Side-chain swaps in a minibinder for a PAS domain S-box protein

The target was a PAS domain S-box protein from Alicyclobacillus acidoterrestris, possibly a single domain of it.

Target sequence: PLLETLTPWFVNSERFLILTVGTTILLYILCKRLWGTKELMESFFNHTTDALSVFDTSMRIVMVNPAFESLFGYTQAELAGRLLPITPADELETIRTKFREVVQGKVPFVEYEGKKICKNGQILNVLVRLSPIRNARGKIVSIPPCLRI

Starting binder: DEDLEELLRLFPDLGRLAREAVENPPPVPFPLPGGYEFYLSDSPRARRDDDDDEDRRREIYNQAAVAYLVYLRARERGLDDVVLEVIRVRPRV

Predicted structure:
């Protein structure tokens, strides 16, 4: 007890240094993990074989992956901000309705068969899944279809 | 493959959620930070008759990895909710 209260300051300085170094190492590891996680996820997005696109809640394109660009012949730069740019005109109203239901949380996701138009005019028959990434905070959700077996 | 194993080490909850998704039919909520969520698909369950748990888990991990990236990109751009569209050309063969 008395010897503990008389611990030399160099011992206290050593504990301070260890804590400071430990904290710095932990912050470095955390930052590196977050950065590596982002790179890993980009690898999945860029190398998946399915064509992926991301829309904001106004049905405008935010980003697409390379498979989408190769399949449809558009670049992300050509599509950014466009409203449902590859959807045929006769499907637009139906798909807008499906999109709104997904955004509103009425369903967990939507799958449908439809058509998409490539830049060269070719029409492809496709299977599409619209999956929201949405904040569940405070939103009053319509009763979703519970189990779709 | 090695990327999927590293993903599981980085996000231990992902492994648990993927196992739960295999044991319970989708749609299964997949929580994201900040109170966000994504729903895992049930498409992996229809792949095979016999030893399909490994393939189903891999598909779920892929879905989760893509969802995490899309979530991160939305946050970086200050967007709120977003919708991921997955398109597959219908095979005729």
């Amino acid at each position: 007890p008395l010897l503990e209260t008389l611990t030399p300051w160099f011992v206290n300085s050593e504990r301070f240094l260890i804590l400071t170094v430990g904290t710095t190492i932990l912050l470095y590891i955390l930052c590196k993990r977050l950065w590596g996680t982002k790179e890993l996820m980009e690898s999945f997005f860029n190398h998946t074989t399915d064509a992926l696109s991301v829309f904001d809640t106004s049905m405008r394109i935010v980003m697409v992956n390379p498979a989408f660009e190769s399949l449809f012949g558009y670049t992300q730069a050509e599509l950014a901000g466009r409203l449902l740019p590859i959807t045929p005109a006769d499907e637009l109203e139906t798909i807008r309705t499906k999109f709104r239901e997904v955004v509103q949380g009425k369903v967990p996701f939507v799958e449908y068969e439809g058509k998409k138009i490539c830049k060269n005019g070719q029409i492809l028959n496709v299977l599409v899944r619209l999956s929201p990434i949405r904040n569940a905070r405070g939103k009053i959700v319509s009763i979703p279809p519970c189990l779709r077996i | 493959d090695e990327d999927l194993e590293e993903l599981l080490r980085l996000f231990p909850d992902l492994g648990r959620l993927a196992r739960e998704a295999v044991e319970n039919p989708p749609p299964v909520p997949f929580p994201l930070p900040g109170g966000y969520e994504f729903y895992l698909s049930d498409s992996p369950r229809a792949r095979r008759d016999d030893d399909d748990d490994e393939d189903r888990r891999r598909e779920i991990y892929n879905q989760a990895a893509v969802a995490y990236l899309v979530y991160l990109r939305a946050r970086e751009r200050g967007l709120d909710d977003v919708v991921l569209e997955v398109i597959r050309v219908r095979p005729r063969v």

Every structure and binding outcome here was computed rather than measured.

The first trial put alanine in place of binder Glu37 and leucine in place of Arg90, which had formed salt bridges with target Arg134 and Glu113, respectively. Predicted affinity went sharply down. No reliable pose emerged, perhaps because those charge pairs helped position the binder. The starting design remained the template, the best design so far and the basis for the next trial.

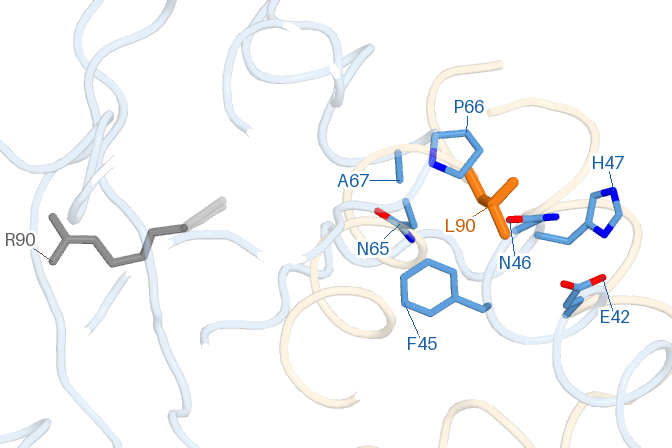
Leucine (orange) in place of Arg90 (gray), overlaid on the template's pose, with target residues including Glu42, Phe45 and Asn46 in blue. Here and below, any dashes link polar atoms that lie close in one sampled model; the text follows the consensus of the predictions, so the two can differ.

Next came isoleucine in place of Gly35, whose backbone hydrogen-bonded to target Ala136, and leucine in place of Tyr71, which touched target Ile133. Under these swaps, the modelled interface became much weaker. The binder shifted, Ile35 had no lasting contact, and Leu71 met target Asn135 and Ile140. A branched side chain may not have fitted where glycine sat.

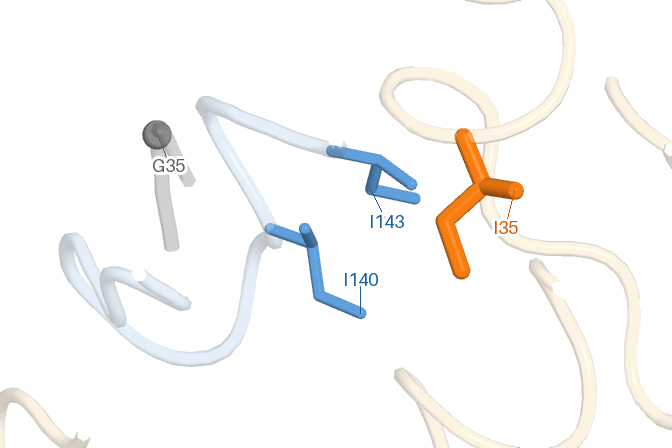
Isoleucine in place of Gly35, with the old binder overlaid on the new pose, beside target Ile140 and Ile143.

The third trial put leucine in place of both Pro25, a loop residue without a stable target contact, and Phe38, which lay against target Ser131 and Ile133. The modelled binder held the target far less firmly. Its pose moved and neither leucine settled on the target, suggesting that the flat ring had helped seat the strand.

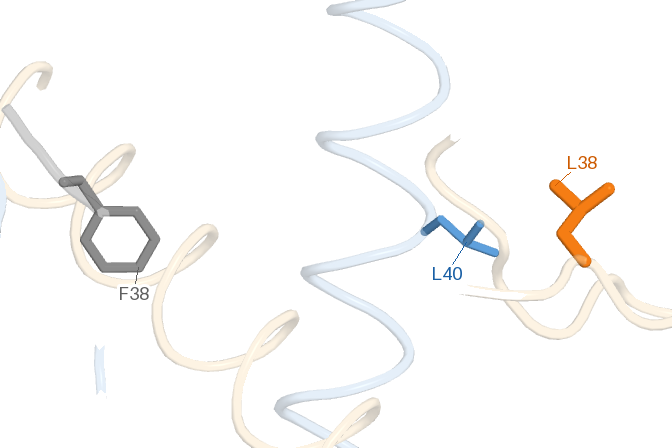
Leucine in place of Phe38, with the old binder overlaid on the new pose and target Leu40 shown.

Alanine then went in place of Arg9, which grazed target Arg33, and asparagine in place of Tyr39, which rested on target Pro108. This design ended up binding worse in the prediction. Ala9 made no regular contact. Asn39 still reached the proline, but a small amide probably covered it less well than an aromatic ring.

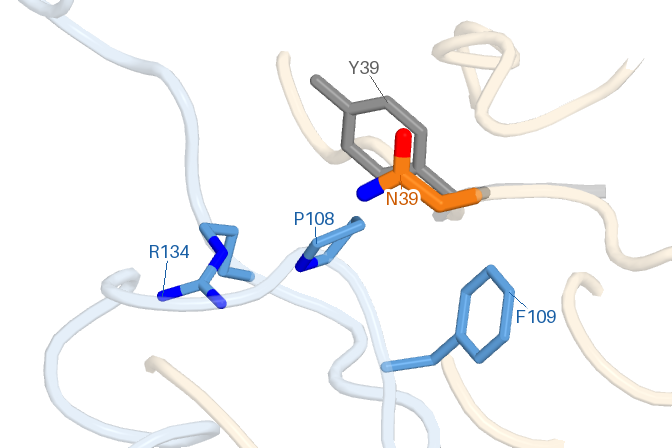
Asparagine in place of Tyr39, with target Pro108, Phe109 and Arg134.

The fifth trial put tyrosine in place of Phe38, beside target Ser131 and Ile133, and isoleucine in place of Val66, a helix residue touching target Leu52. Predicted affinity stayed about level. Both kept their contacts, and Ile66 also reached target Phe44. Preserving the ring apparently preserved the fit, but neither swap was carried forward.

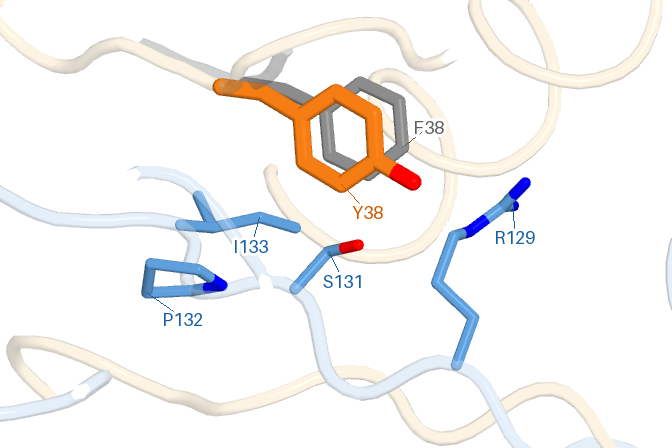
Tyrosine in place of Phe38, with target Arg129, Ser131, Pro132 and Ile133.

Glutamine followed in place of Tyr36, which lay along target Ile133 to Asn135, with glycine in place of Leu84, which touched target Leu52 and paired backbones with target Ser131. The interface was predicted to become far weaker. There was no dependable pose to inspect, though losing a ring and making a strand more flexible could both have hurt.

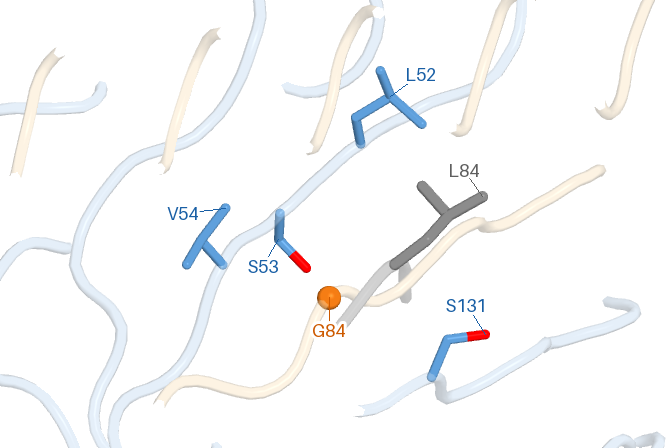
Glycine in place of binder Leu84, with target Leu52, Ser53, Val54 and Ser131.

The seventh trial put threonine in place of Val70, which touched target Val54 and Ile133, and tyrosine in place of Val83, nestled among target Phe99, Val102 and Leu130. With these swaps, the computed hold was much looser. Thr70 kept its neighbours, while Tyr83 left Leu130 and spread toward target Asp56, Thr57, Val103 and Pro132. The pose shifted, possibly because the ring was too large for valine's pocket.

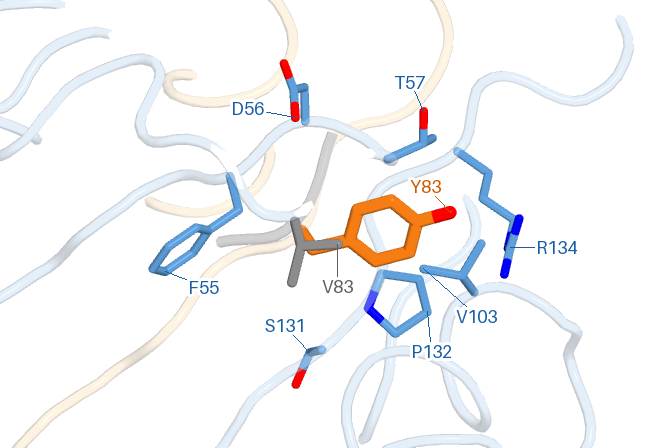
Tyrosine in place of Val83, with target Phe55, Asp56, Thr57, Val103 and Pro132.

Isoleucine was then tried in place of Arg9, near target Arg33, with phenylalanine in place of Asp81, which touched target Arg134 and hydrogen-bonded to the backbone of target Asn135. Predicted binding ended up worse. Ile9 only brushed Arg33, while Phe81 gained target Thr57, Val103 and Pro132 but lost the hydrogen bond. The extra packing may not have repaid that loss.

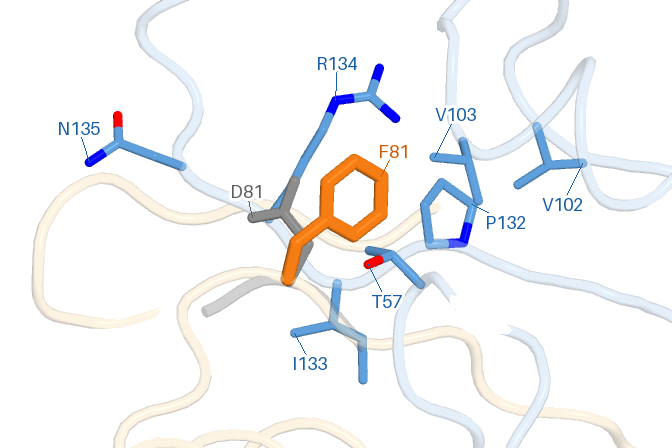
Phenylalanine in place of Asp81, with target Thr57, Val103, Pro132, Arg134 and Asn135.

The ninth trial put asparagine in place of Val66, against target Leu52, and glutamine in place of Glu85. That glutamate had hydrogen-bonded to target Ser53 and formed a salt bridge with target Lys116, amid the target's Phe55, Val128 and Leu130. Predicted affinity went up, and this design became the template. Asn66 still touched Leu52, and Gln85 kept the hydrogen bonding and hydrophobic neighbours without the salt bridge. A neutral amide may have been easier to bury there than a charge, although neither swap was tested alone.

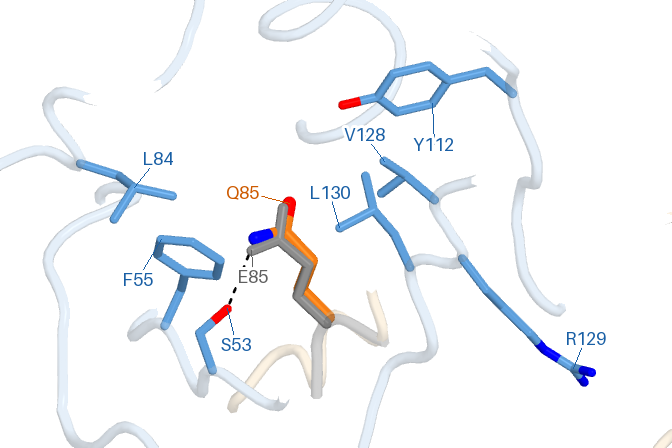
Glutamine in place of Glu85, with target Ser53, Phe55, Val128 and Leu130.

On this template, methionine went in place of Tyr36, along target Ile133 to Asn135, and lysine in place of Arg45, a loop residue touching target Leu127. The modelled binder held on far less firmly. Met36 kept the same neighbours, but Lys45 lost its contact. The flat groups of tyrosine and arginine may have packed in ways that slender chains could not.

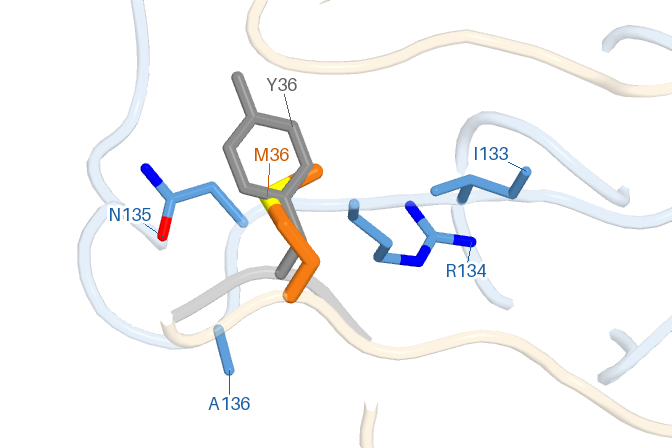
Methionine in place of Tyr36, with target Ile133, Arg134, Asn135 and Ala136.

The eleventh trial put glutamine in place of both Arg45, against target Leu127, and Asp80, which skimmed target Asn135. The binder ended up with much worse predicted binding. Gln80 only grazed target Ile133, Gln45 lost Leu127, and binder Ser41 lost its hydrogen bond to target Arg129. Together with the lysine result, this suggested, without proving, that arginine steadied the loop.

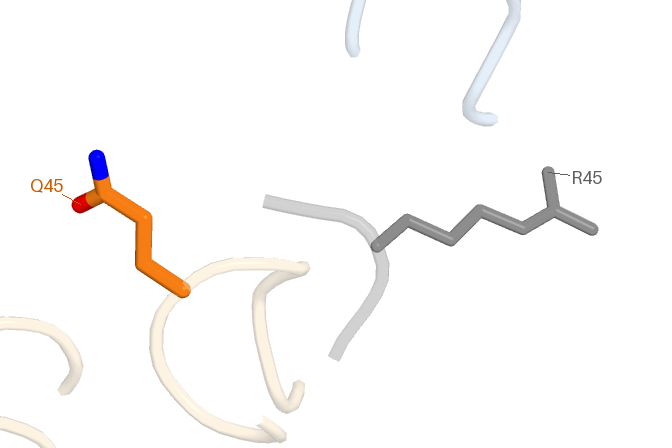
Glutamine in place of Arg45, with the old binder overlaid on the new pose and no target residue near enough to draw.

Alanine next went in place of Leu32, which brushed target Ile133, and asparagine in place of Arg90, the salt-bridge partner of target Glu113. Computed affinity fell steeply. The pose changed and Ala32 made no lasting contact. Asn90 kept a backbone bond to target Asn125 but lost the bridge, again pointing to a role for positive charge there.

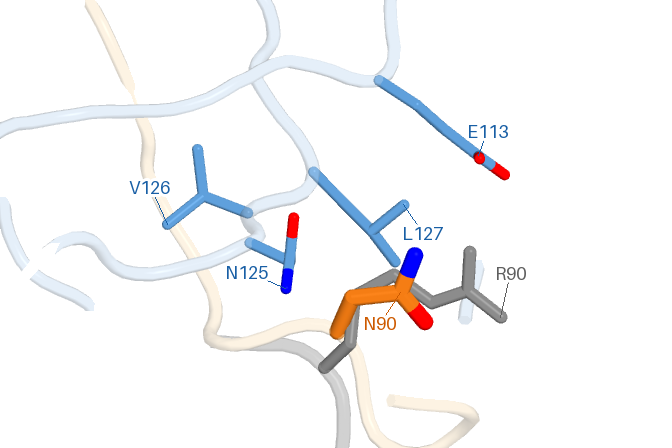
Asparagine in place of Arg90, with target Glu113, Asn125, Val126 and Leu127.

The thirteenth trial put phenylalanine in place of Tyr68, which touched target Met41, and isoleucine in place of Val89, which touched target Leu71. Under this pair, the predicted interface became much weaker. Ile89 kept its partner, but binder Phe68 did not, and the binder's first helix lost contacts with target Leu40 and Phe44. Why such modest swaps cost so much was unclear.

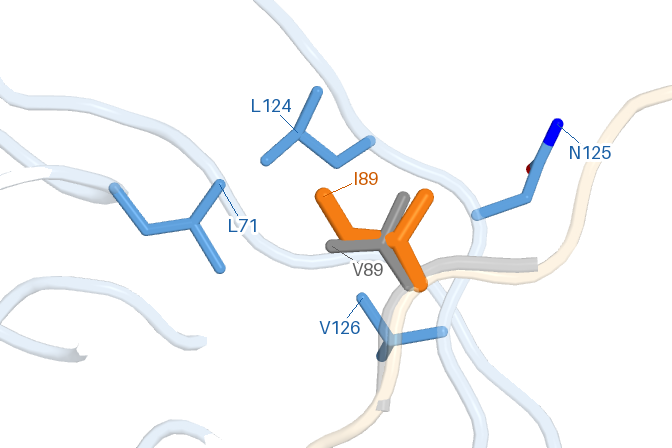
Isoleucine in place of Val89, with target Leu71, Leu124, Asn125 and Val126.

Tyrosine then went in place of Asp3, which touched target Leu40 and Phe44 and hydrogen-bonded to target Ser43, and phenylalanine in place of Leu69, against target Met41 and Phe45. With both, the modelled binder held the target more firmly and became the template. Tyr3 retained only Phe44, while Phe69 kept its neighbours and added target Glu42 and Met63. The larger ring plausibly filled this mostly hydrophobic patch better, though either swap could have supplied the gain.

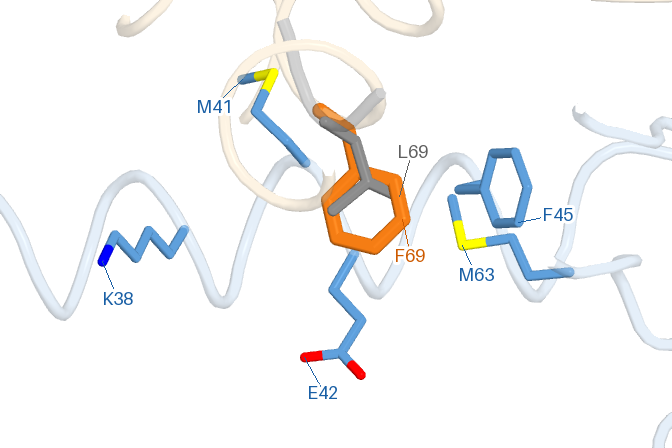
Phenylalanine in place of Leu69, with target Met41, Glu42, Phe45 and Met63.

The fifteenth trial put tyrosine in place of Leu84, backbone-paired with target Ser131, and arginine in place of Ile87, which sat among target Phe68, Phe72, Val126 and Val128. Expected binding ended up far worse. The backbone bonds survived, and Arg87 hydrogen-bonded to target Ser53, but it lost the valines and approached target Lys116. Burying a positive charge beside another was probably costly.

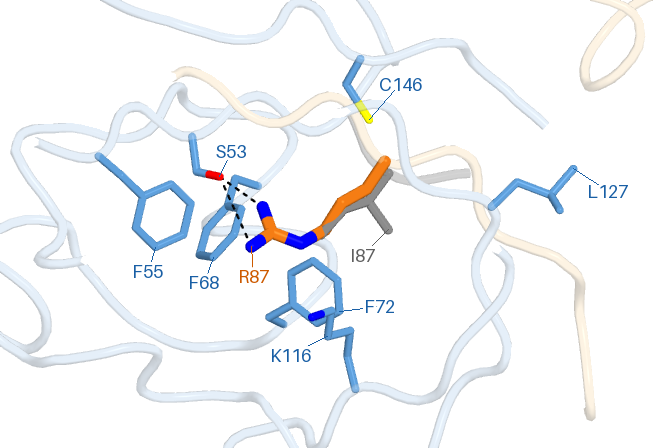
Arginine in place of Ile87, with target Ser53, Phe68, Phe72 and Lys116.

Arginine was also tried in place of Pro27, which rested on target Pro108 and Phe109, with isoleucine in place of Val82, against target Val54 and Ile133. Predicted affinity dropped sharply, leaving the template unchanged. Ile82 kept valine's contacts, whereas Arg27 found no stable partner. Losing proline's compact packing was a likely cause, though crowding by isoleucine remained possible.

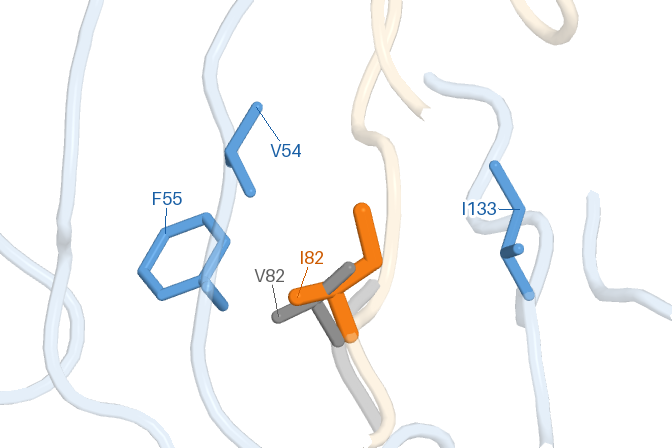
Isoleucine in place of Val82, with target Val54, Phe55 and Ile133.

The best design came from the fourteenth trial and carried Tyr3, Asn66, Phe69 and Gln85. Its interface was modelled with confidence, and its predicted binding was far better than the starting design's.

Final binder: DEYLEELLRLFPDLGRLAREAVENPPPVPFPLPGGYEFYLSDSPRARRDDDDDEDRRREIYNQAANAYFVYLRARERGLDDVVLQVIRVRPRV

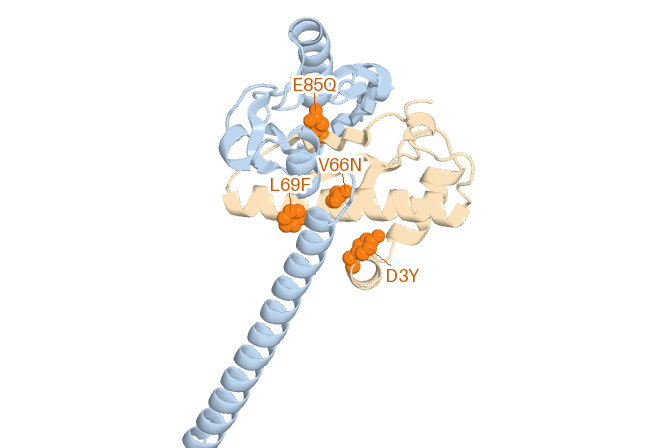
The final complex, with the target pale blue, the binder pale orange and the changed side chains as orange spheres.

Overall, the predictions favored a binder strand, residues 82 to 88, paired by its backbone with target strands on both sides. Its preferred side chains were compact and hydrophobic at 82, 83, 84 and 87, with neutral glutamine at 85. Against the target helix bearing Met41, Phe44 and Phe45, they favored aromatic residues at binder positions 3, 68 and 69, alongside Asn66. They also favored rings at binder positions 36, 38 and 39, with Gly35, Pro27 and Asp81 retained, Arg45 against target Leu127, and Arg90 facing target Glu113.

Because the swaps came in pairs, each preference remained an inference. The predictions argued against bulk at binder position 83, positive charge at 87, glycine within the paired strand, and giving up those rings or arginines.